Client: The target is a bacterial protein-tyrosine-phosphatase: MEKIERRMKIVFVCTGNTCRSPMAEIVFKKLLAEKLGCHIHELPDKGFEILSGGLAAYDGMAASPNATIVVQKLGVSLEDHQSRYVDVDLIKHSDAVLVMTKNHLDIFQDRFHDQHLPVHMLSFSGSDISDPFGGDEKVYSQCLSEIQENLRHLVFKILS

The starting nanobody, numbered sequentially, is: QVQLQESGGGLVQAGGSLRLSCAASGTILRLRNTGWYRQAPGKEREFVATIGMLGWLLYADSVKGRFTISRDNAKNTVYLQMNSLKPEDTAVYYCAVRVSGPGGREYWGQGTQVTVSS

Backbone model:
């Protein structure tokens, strides 16, 4: 397979970039690395740029403690995560922008319609990914399960 | 190196149909966002439609409902089916591939002329 065929940029987007999109980012990296038989840190060398941001994020915020706790059970860490505001520099040249809810989709399309970017909901069924903000660890685990199911389908589609 | 070849343009009467093809060397279109753009005389190039790497579709408002973009991975070809053509659809149509990552850029074909007569 030619090197150019594996170069991809994927950006996960939620509101604050502290709960859903950081979990989606790190879990997607984990699943993709597993299918490729490599470590997460090797993904850039294999042509993957996987990022996340928030439509109303403040830059530099840590991931929610509960988001960090639940992904740690999967063997991955959000301890170094820093939230990032969604601007043109984050999303330009993306192969896909994946949002968590219909409301996110509407806001993104209104704000960035002139960029002609391929934005779509993460959920293949078209349902919103539930917002765990303010919830306990069980709420975050349920949200993560929704994210994982959709990310398994995404990895399959990308690699097939 | 990416090379793109458009075909299928021509002269058609208003209300008619044309199908454009964009064939690429190698397998580049399978994993990339590929789009159609058009440029009429004296105007800037404008977006028409794109098909994303996962099959997601985006259309300009002016062509929505009339044009359909599709991809045949076996032939490494992207199509634009243009129905209900109007004189304002007259333009040179280009296909383009967007490549992300280091040195990310757009690759363009040579274009194919579409002329819609009233």
């Amino acid at each position: 397979m030619e090197k150019i065929e594996r170069r991809m940029k994927i950006v996960f987007v939620c509101t604050g970039n502290t709960c859903r999109s950081p979990m989606a980012e790190i879990v997607f990296k984990k699943l993709l690395a597993e299918k490729l038989g490599c470590h997460i840190h090797e993904l850039p060398d294999k042509g993957f740029e996987i990022l996340s941001g928030g439509l109303a994020a403040y830059d530099g915020m840590a991931a929610s403690p509960n988001a960090t706790i639940v992904v740690q059970k999967l063997g991955v860490s959000l301890e170094d995560h820093q939230s990032r505001y969604v601007d043109v520099d984050l999303i330009k040249h993306s192969d896909a922008v994946l949002v968590m809810t219909k409301n996110h989709l509407d806001i993104f399309q209104d704000r960035f319609h002139d960029q002609h970017l391929p934005v779509h909901m993460l959920s293949f069924s078209g349902s919103d990914i539930s917002d765990p903000f303010g919830g306990d660890e069980k709420v975050y685990s349920q949200c993560l399960s929704e994210i994982q199911e959709n990310l398994r389908h995404l990895v399959f589609k990308i690699l097939s | 190196q990416v090379q793109l070849q458009e075909s299928g343009g021509g002269l058609v009467q208003a209300g008619g149909s044309l199908r454009l093809s964009c064939a690429a060397s190698g397998t580049i279109l399978r994993l990339r966002n590929t789009g159609w753009y058009r440029q009429a005389p004296g105007k800037e190039r404008e977006f028409v439609a794109t098909i994303g790497m996962l099959g997601w579709l985006l259309y300009a408002d002016s062509v929505k409902g009339r044009f359909t973009i599709s991809r045949d991975n076996a032939k490494n070809t992207v199509y634009l089916q243009m129905n209900s053509l109007k004189p304002e659809d007259t333009a040179v149509y280009y296909c383009a591939v967007r490549v992300s990552g280091p040195g990310g850029r757009e690759y363009w074909g040579q274009g194919t002329q579409v002329t819609v007569s009233s």

Consultant: Every structure and binding outcome here is computed, with nothing measured.

Client: The nanobody's Arg32, in CDR1, hydrogen-bonds to the backbone of target Ile4 and Arg7 and rests against Glu5 and Arg7. What's the likely effect of Arg32Pro?

Consultant: Likely a loss in binding, with no reliable pose. Proline cannot donate those hydrogen bonds and may distort the loop.

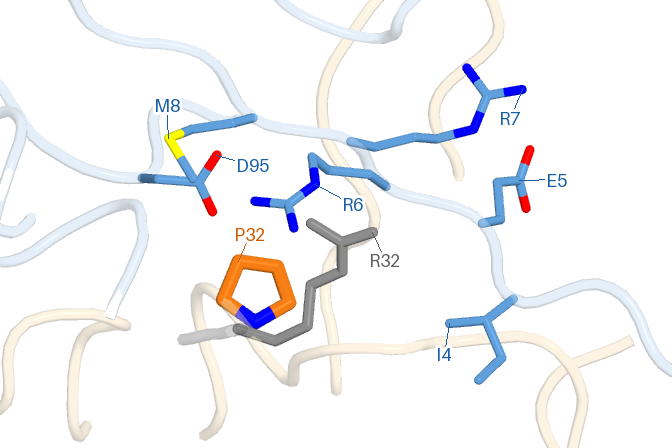
Arg32Pro near target Ile4, Glu5, Arg7 and Asp95, with the old side chain gray, the new orange and target residues blue. Each close-up shows one of several predicted models, with close polar atoms joined by dashes; some don't hold up in repeat predictions, and the text doesn't count them.

Client: Neighboring Asn33 bonds to the backbone of target Ser94 and Asp95 and touches Pro118. Might Asn33Ser be expected to bind more poorly?

Consultant: Yes, poorer binding is expected, again without a dependable pose. Serine may be too short to reach that backbone.

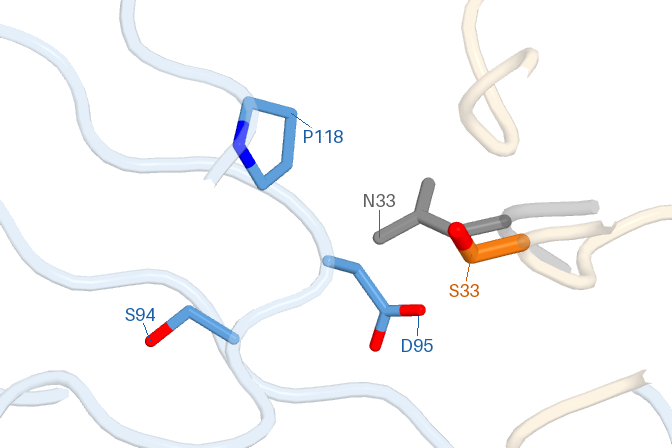
Asn33Ser with target Ser94, Asp95 and Pro118.

Client: Trp56, in CDR2, lies against target Ala96, Leu98 and His120. If I introduce Trp56Tyr, does predicted binding go down?

Consultant: No, it goes up greatly. Tyrosine hydrogen-bonds to the backbone of target Leu117 and contacts Leu117, Pro118 and His120, while the nanobody's Met53 gains a backbone bond to His120. A smaller ring with a hydroxyl probably fits this strand edge better. This mutant becomes the current lead.

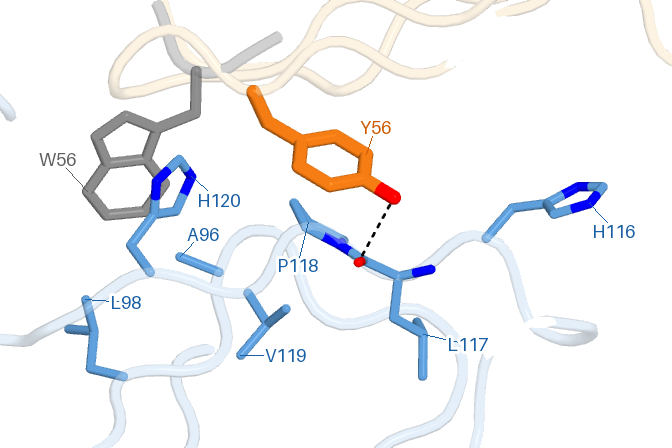
Trp56Tyr with target Ala96, Leu98, Leu117, Pro118 and His120.

Client: That Met53 also touches target Asp95, Ala96 and Ile158. What's the predicted effect of Met53Phe?

Consultant: Neutral. The ring meets target Met8, Leu154, Lys157 and Ile158, and the His120 bond survives. It seems to trade one largely hydrophobic fit for another, so methionine stays.

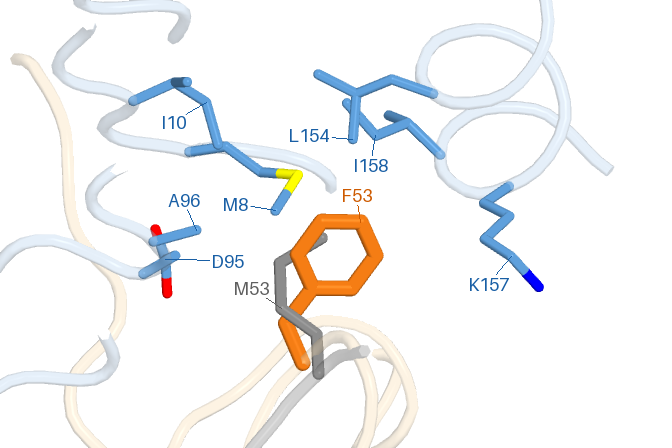
Met53Phe with target Met8, Ala96, Leu154, Lys157 and Ile158.

Client: Arg30, in CDR1, bonds to the backbone of target Lys157 and Ser160. What's the likely effect of Arg30Lys?

Consultant: Likely a large loss. Lysine makes no lasting contact, and the Met53 bond to target His120 disappears. Charge alone seems insufficient without arginine's reach and branched hydrogen-bonding tip.

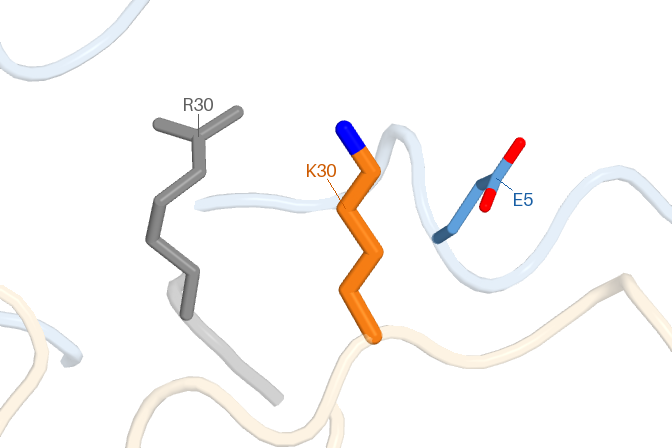
Arg30Lys with target Glu5, the old binder overlaid on the new pose.

Client: Ser100, in CDR3, bonds to the backbone of target His93. Might Ser100Lys be expected to bind more poorly?

Consultant: Yes, far poorer binding is expected, and no trustworthy pose emerges. A long, positive side chain may be hard to accommodate near target Lys9.

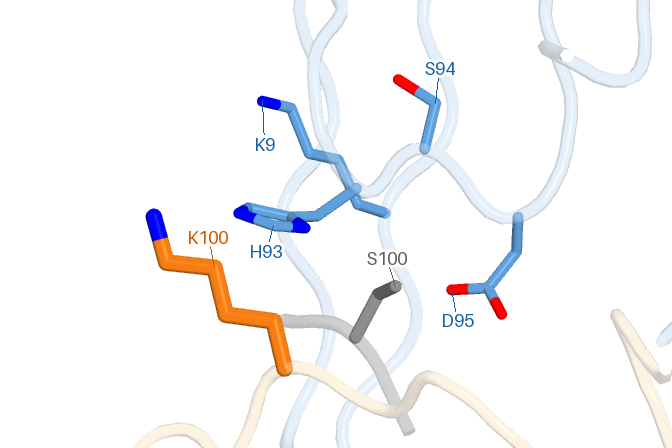
Ser100Lys with target Lys9, His93, Ser94 and Asp95.

Client: Back to Arg30 and its bonds to target Lys157 and Ser160. If I introduce Arg30Tyr, does predicted binding go down?

Consultant: Yes, it drops sharply. Tyrosine finds no stable partner, and Met53 again loses its bond to target His120. Like lysine, it apparently cannot reproduce arginine's hold on the target's C-terminus.

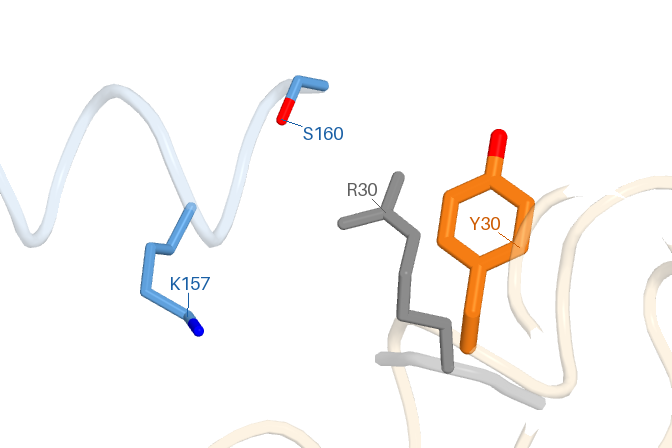
Arg30Tyr with target Lys157 and Ser160.

Client: Tyr56 bonds to target Leu117's backbone and touches Pro118 and His120. What's the predicted effect of Tyr56Phe?

Consultant: Negative. The ring still lies along target residues 117 to 120 and gains a backbone bond to His120, but the Leu117 bond goes, as does the salt bridge from nanobody Arg32 to target Asp95. Only the hydroxyl is removed, suggesting it helps position the nanobody.

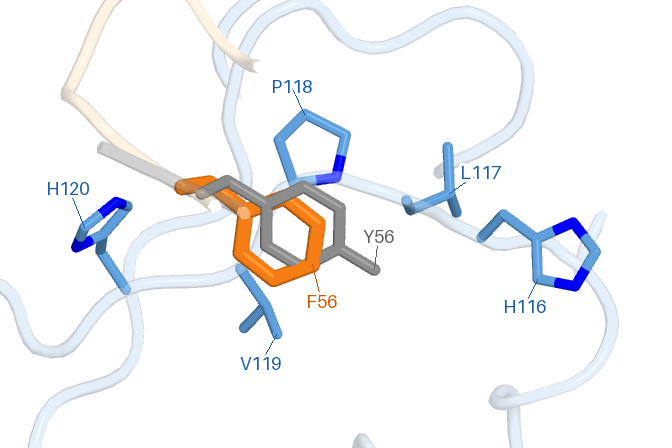
Tyr56Phe with target Leu117, Pro118, Val119 and His120.

Client: Leu31, in CDR1, nestles against target Met8 and Ile158. What's the likely effect of Leu31Asn?

Consultant: Likely a large loss. Asparagine bonds to target Lys157's backbone, but the nanobody loses Arg30's bond there and Met53's to His120. A polar group here may disturb its neighbors.

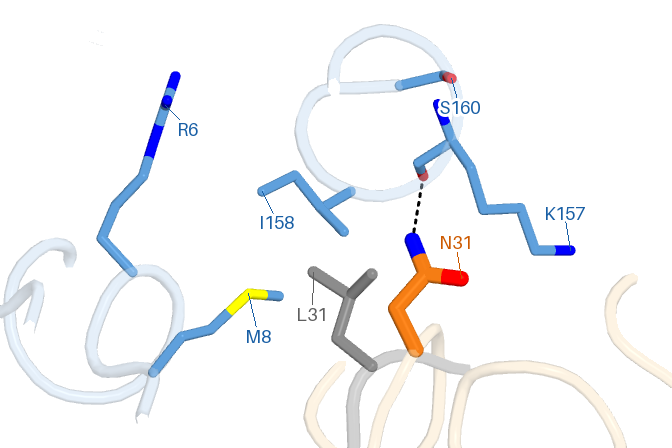
Leu31Asn with target Met8, Lys157 and Ile158.

Client: Ser100 still bonds to target His93's backbone. Might Ser100Gly be expected to bind more poorly?

Consultant: No; it should bind better. Glycine's backbone bonds to target Asp95, although Arg30 loses its Lys157 bond and nanobody Arg105 approaches the like-charged target Arg7. Dropping the side chain may let CDR3 settle closer. The current lead now carries Trp56Tyr/Ser100Gly.

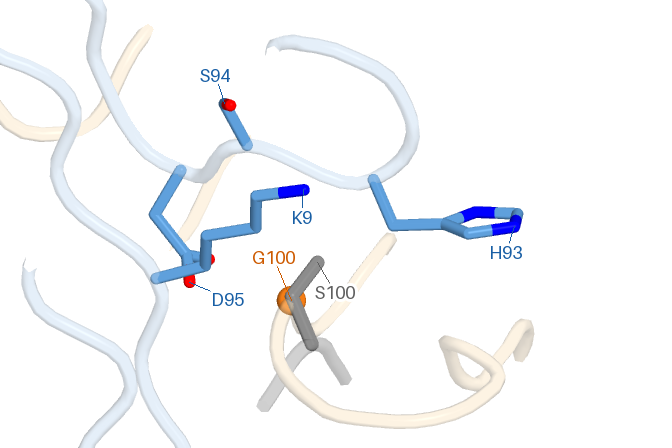
Ser100Gly with target Lys9, His93, Ser94 and Asp95.

Client: In this lead, Met53 touches target Met8 and Asp95. If I introduce Met53Phe here, does predicted binding go down?

Consultant: No, it holds steady. Phenylalanine contacts target Ala96, Leu154 and Ile158, and Arg30 regains its Lys157 bond. These contacts bring no clear benefit, so the change is left out.

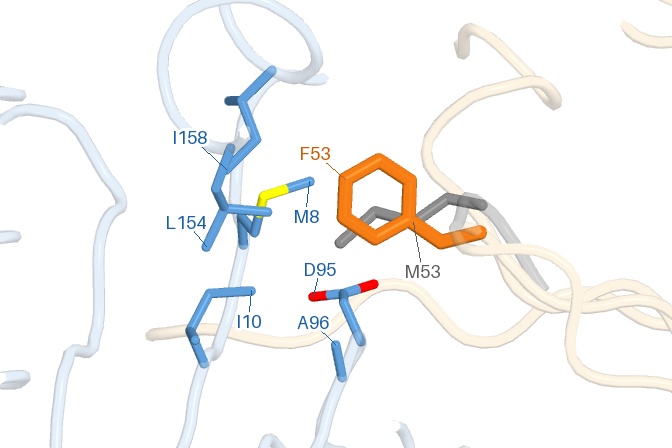
Met53Phe with target Met8, Asp95, Ala96, Leu154 and Ile158.

Client: Gly100 has its backbone bond to target Asp95. What's the predicted effect of Gly100Leu?

Consultant: Negative, strongly so. The pose shifts, with leucine against target Lys9, His93 and Ser94 and its backbone bonding to Arg7 instead. Since lysine also fares badly, bulk is the likely problem.

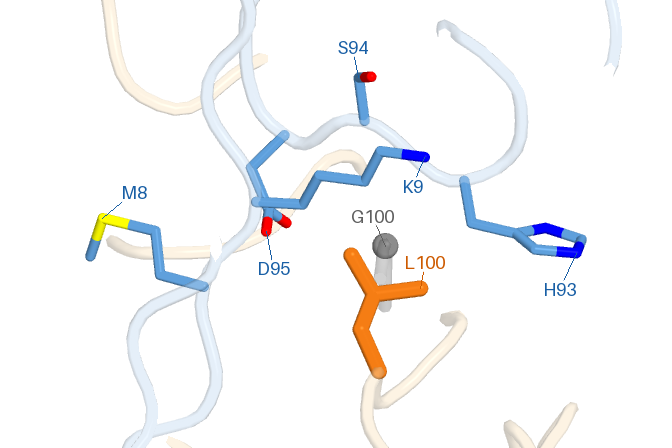
Gly100Leu with target Lys9, His93, Ser94 and Asp95, the old binder overlaid on the new pose.

Client: Leu31 now touches only target Ile158. What's the likely effect of Leu31Met?

Consultant: Likely no real change, though methionine keeps no regular contact. That suggests asparagine's problem is its polarity more than lost packing. Leucine stays.

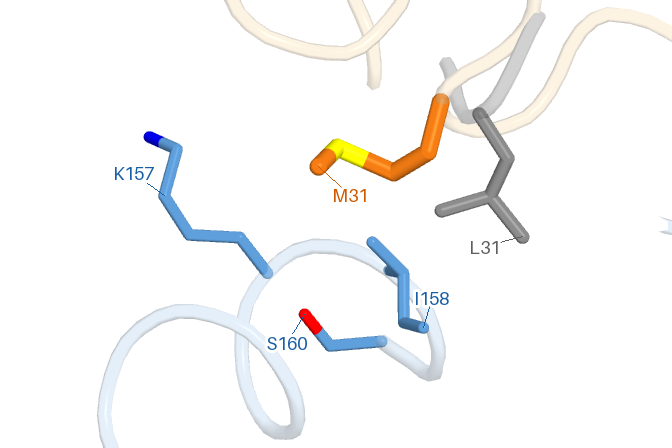
Leu31Met with target Lys157, Ile158 and Ser160.

Client: Gly104, in CDR3, only grazes target Arg7 and His93. Might Gly104Ser be expected to bind more poorly?

Consultant: No; it should bind better. Serine rests against target His93. In CDR1, Gly26 gains a backbone bond to target Glu5, Arg30 recovers Lys157, and Leu31 meets Met8. The small side chain may steady CDR3, and it joins the current lead.

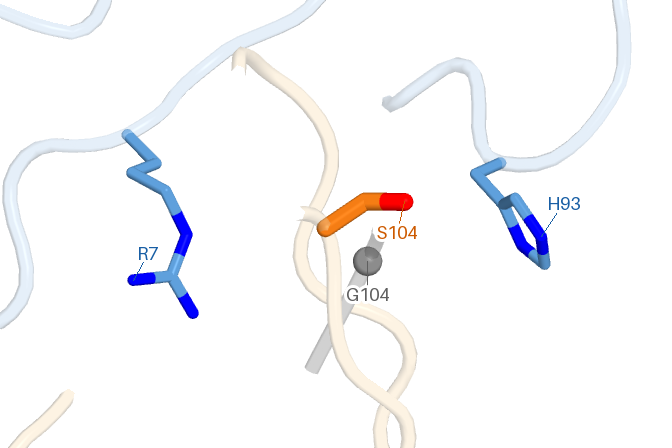
Gly104Ser with target Arg7 and His93.

Client: Met53 once more touches target Asp95, Ala96 and Ile158, with a backbone bond to His120. If I introduce Met53Phe now, does predicted binding go down?

Consultant: Yes, it drops. The ring contacts target Ala96, Leu154 and Ile158, but the His120 bond is lost, along with nanobody Ile28's contact with target Ile4. Losing that bond may matter, since neither neutral Met53Phe mutant has such a loss. Methionine stays.

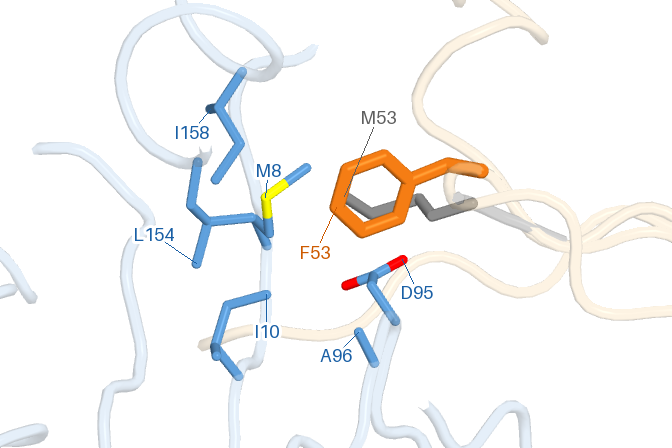
Met53Phe with target Asp95, Ala96, Leu154 and Ile158.

Client: Which design is best overall?

Consultant: Trp56Tyr/Ser100Gly/Gly104Ser, predicted to bind far better than the start, with a confidently modelled interface: QVQLQESGGGLVQAGGSLRLSCAASGTILRLRNTGWYRQAPGKEREFVATIGMLGYLLYADSVKGRFTISRDNAKNTVYLQMNSLKPEDTAVYYCAVRVGGPGSREYWGQGTQVTVSS

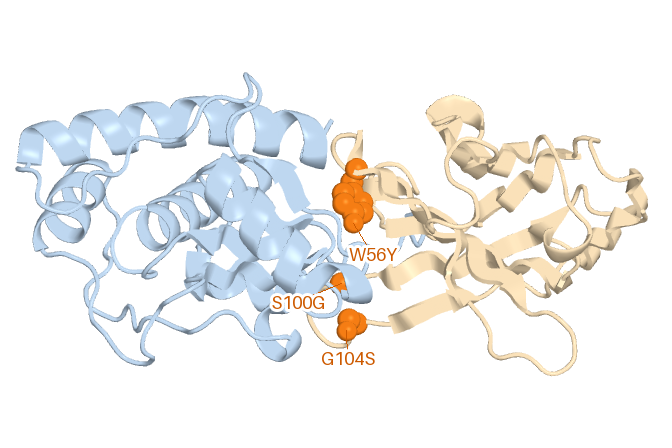
The final complex, target pale blue and nanobody pale orange, with side chains that differ from the start as orange spheres.

Client: What does this target want from a binder?

Consultant: The predictions favor hydrogen bonds to its exposed backbone, supported by hydrophobic packing. In CDR1, that means Arg30 reaching target Lys157 and Ser160, Arg32 holding the target's N-terminal loop and Asp95, Asn33 beside target His116 and Pro118, and a nonpolar residue at 31. In CDR2, they favor flexible Met53 against target Ala96 and Ile158, and Tyr56 with its hydroxyl on target Leu117's backbone. In CDR3, they favor glycine at 100 by target Asp95 and serine at 104 against target His93.

They argue against lysine or tyrosine at 30, asparagine at 31, proline at 32, serine at 33, tryptophan or phenylalanine at 56, and bulk at 100. Phenylalanine at 53 is neutral at best.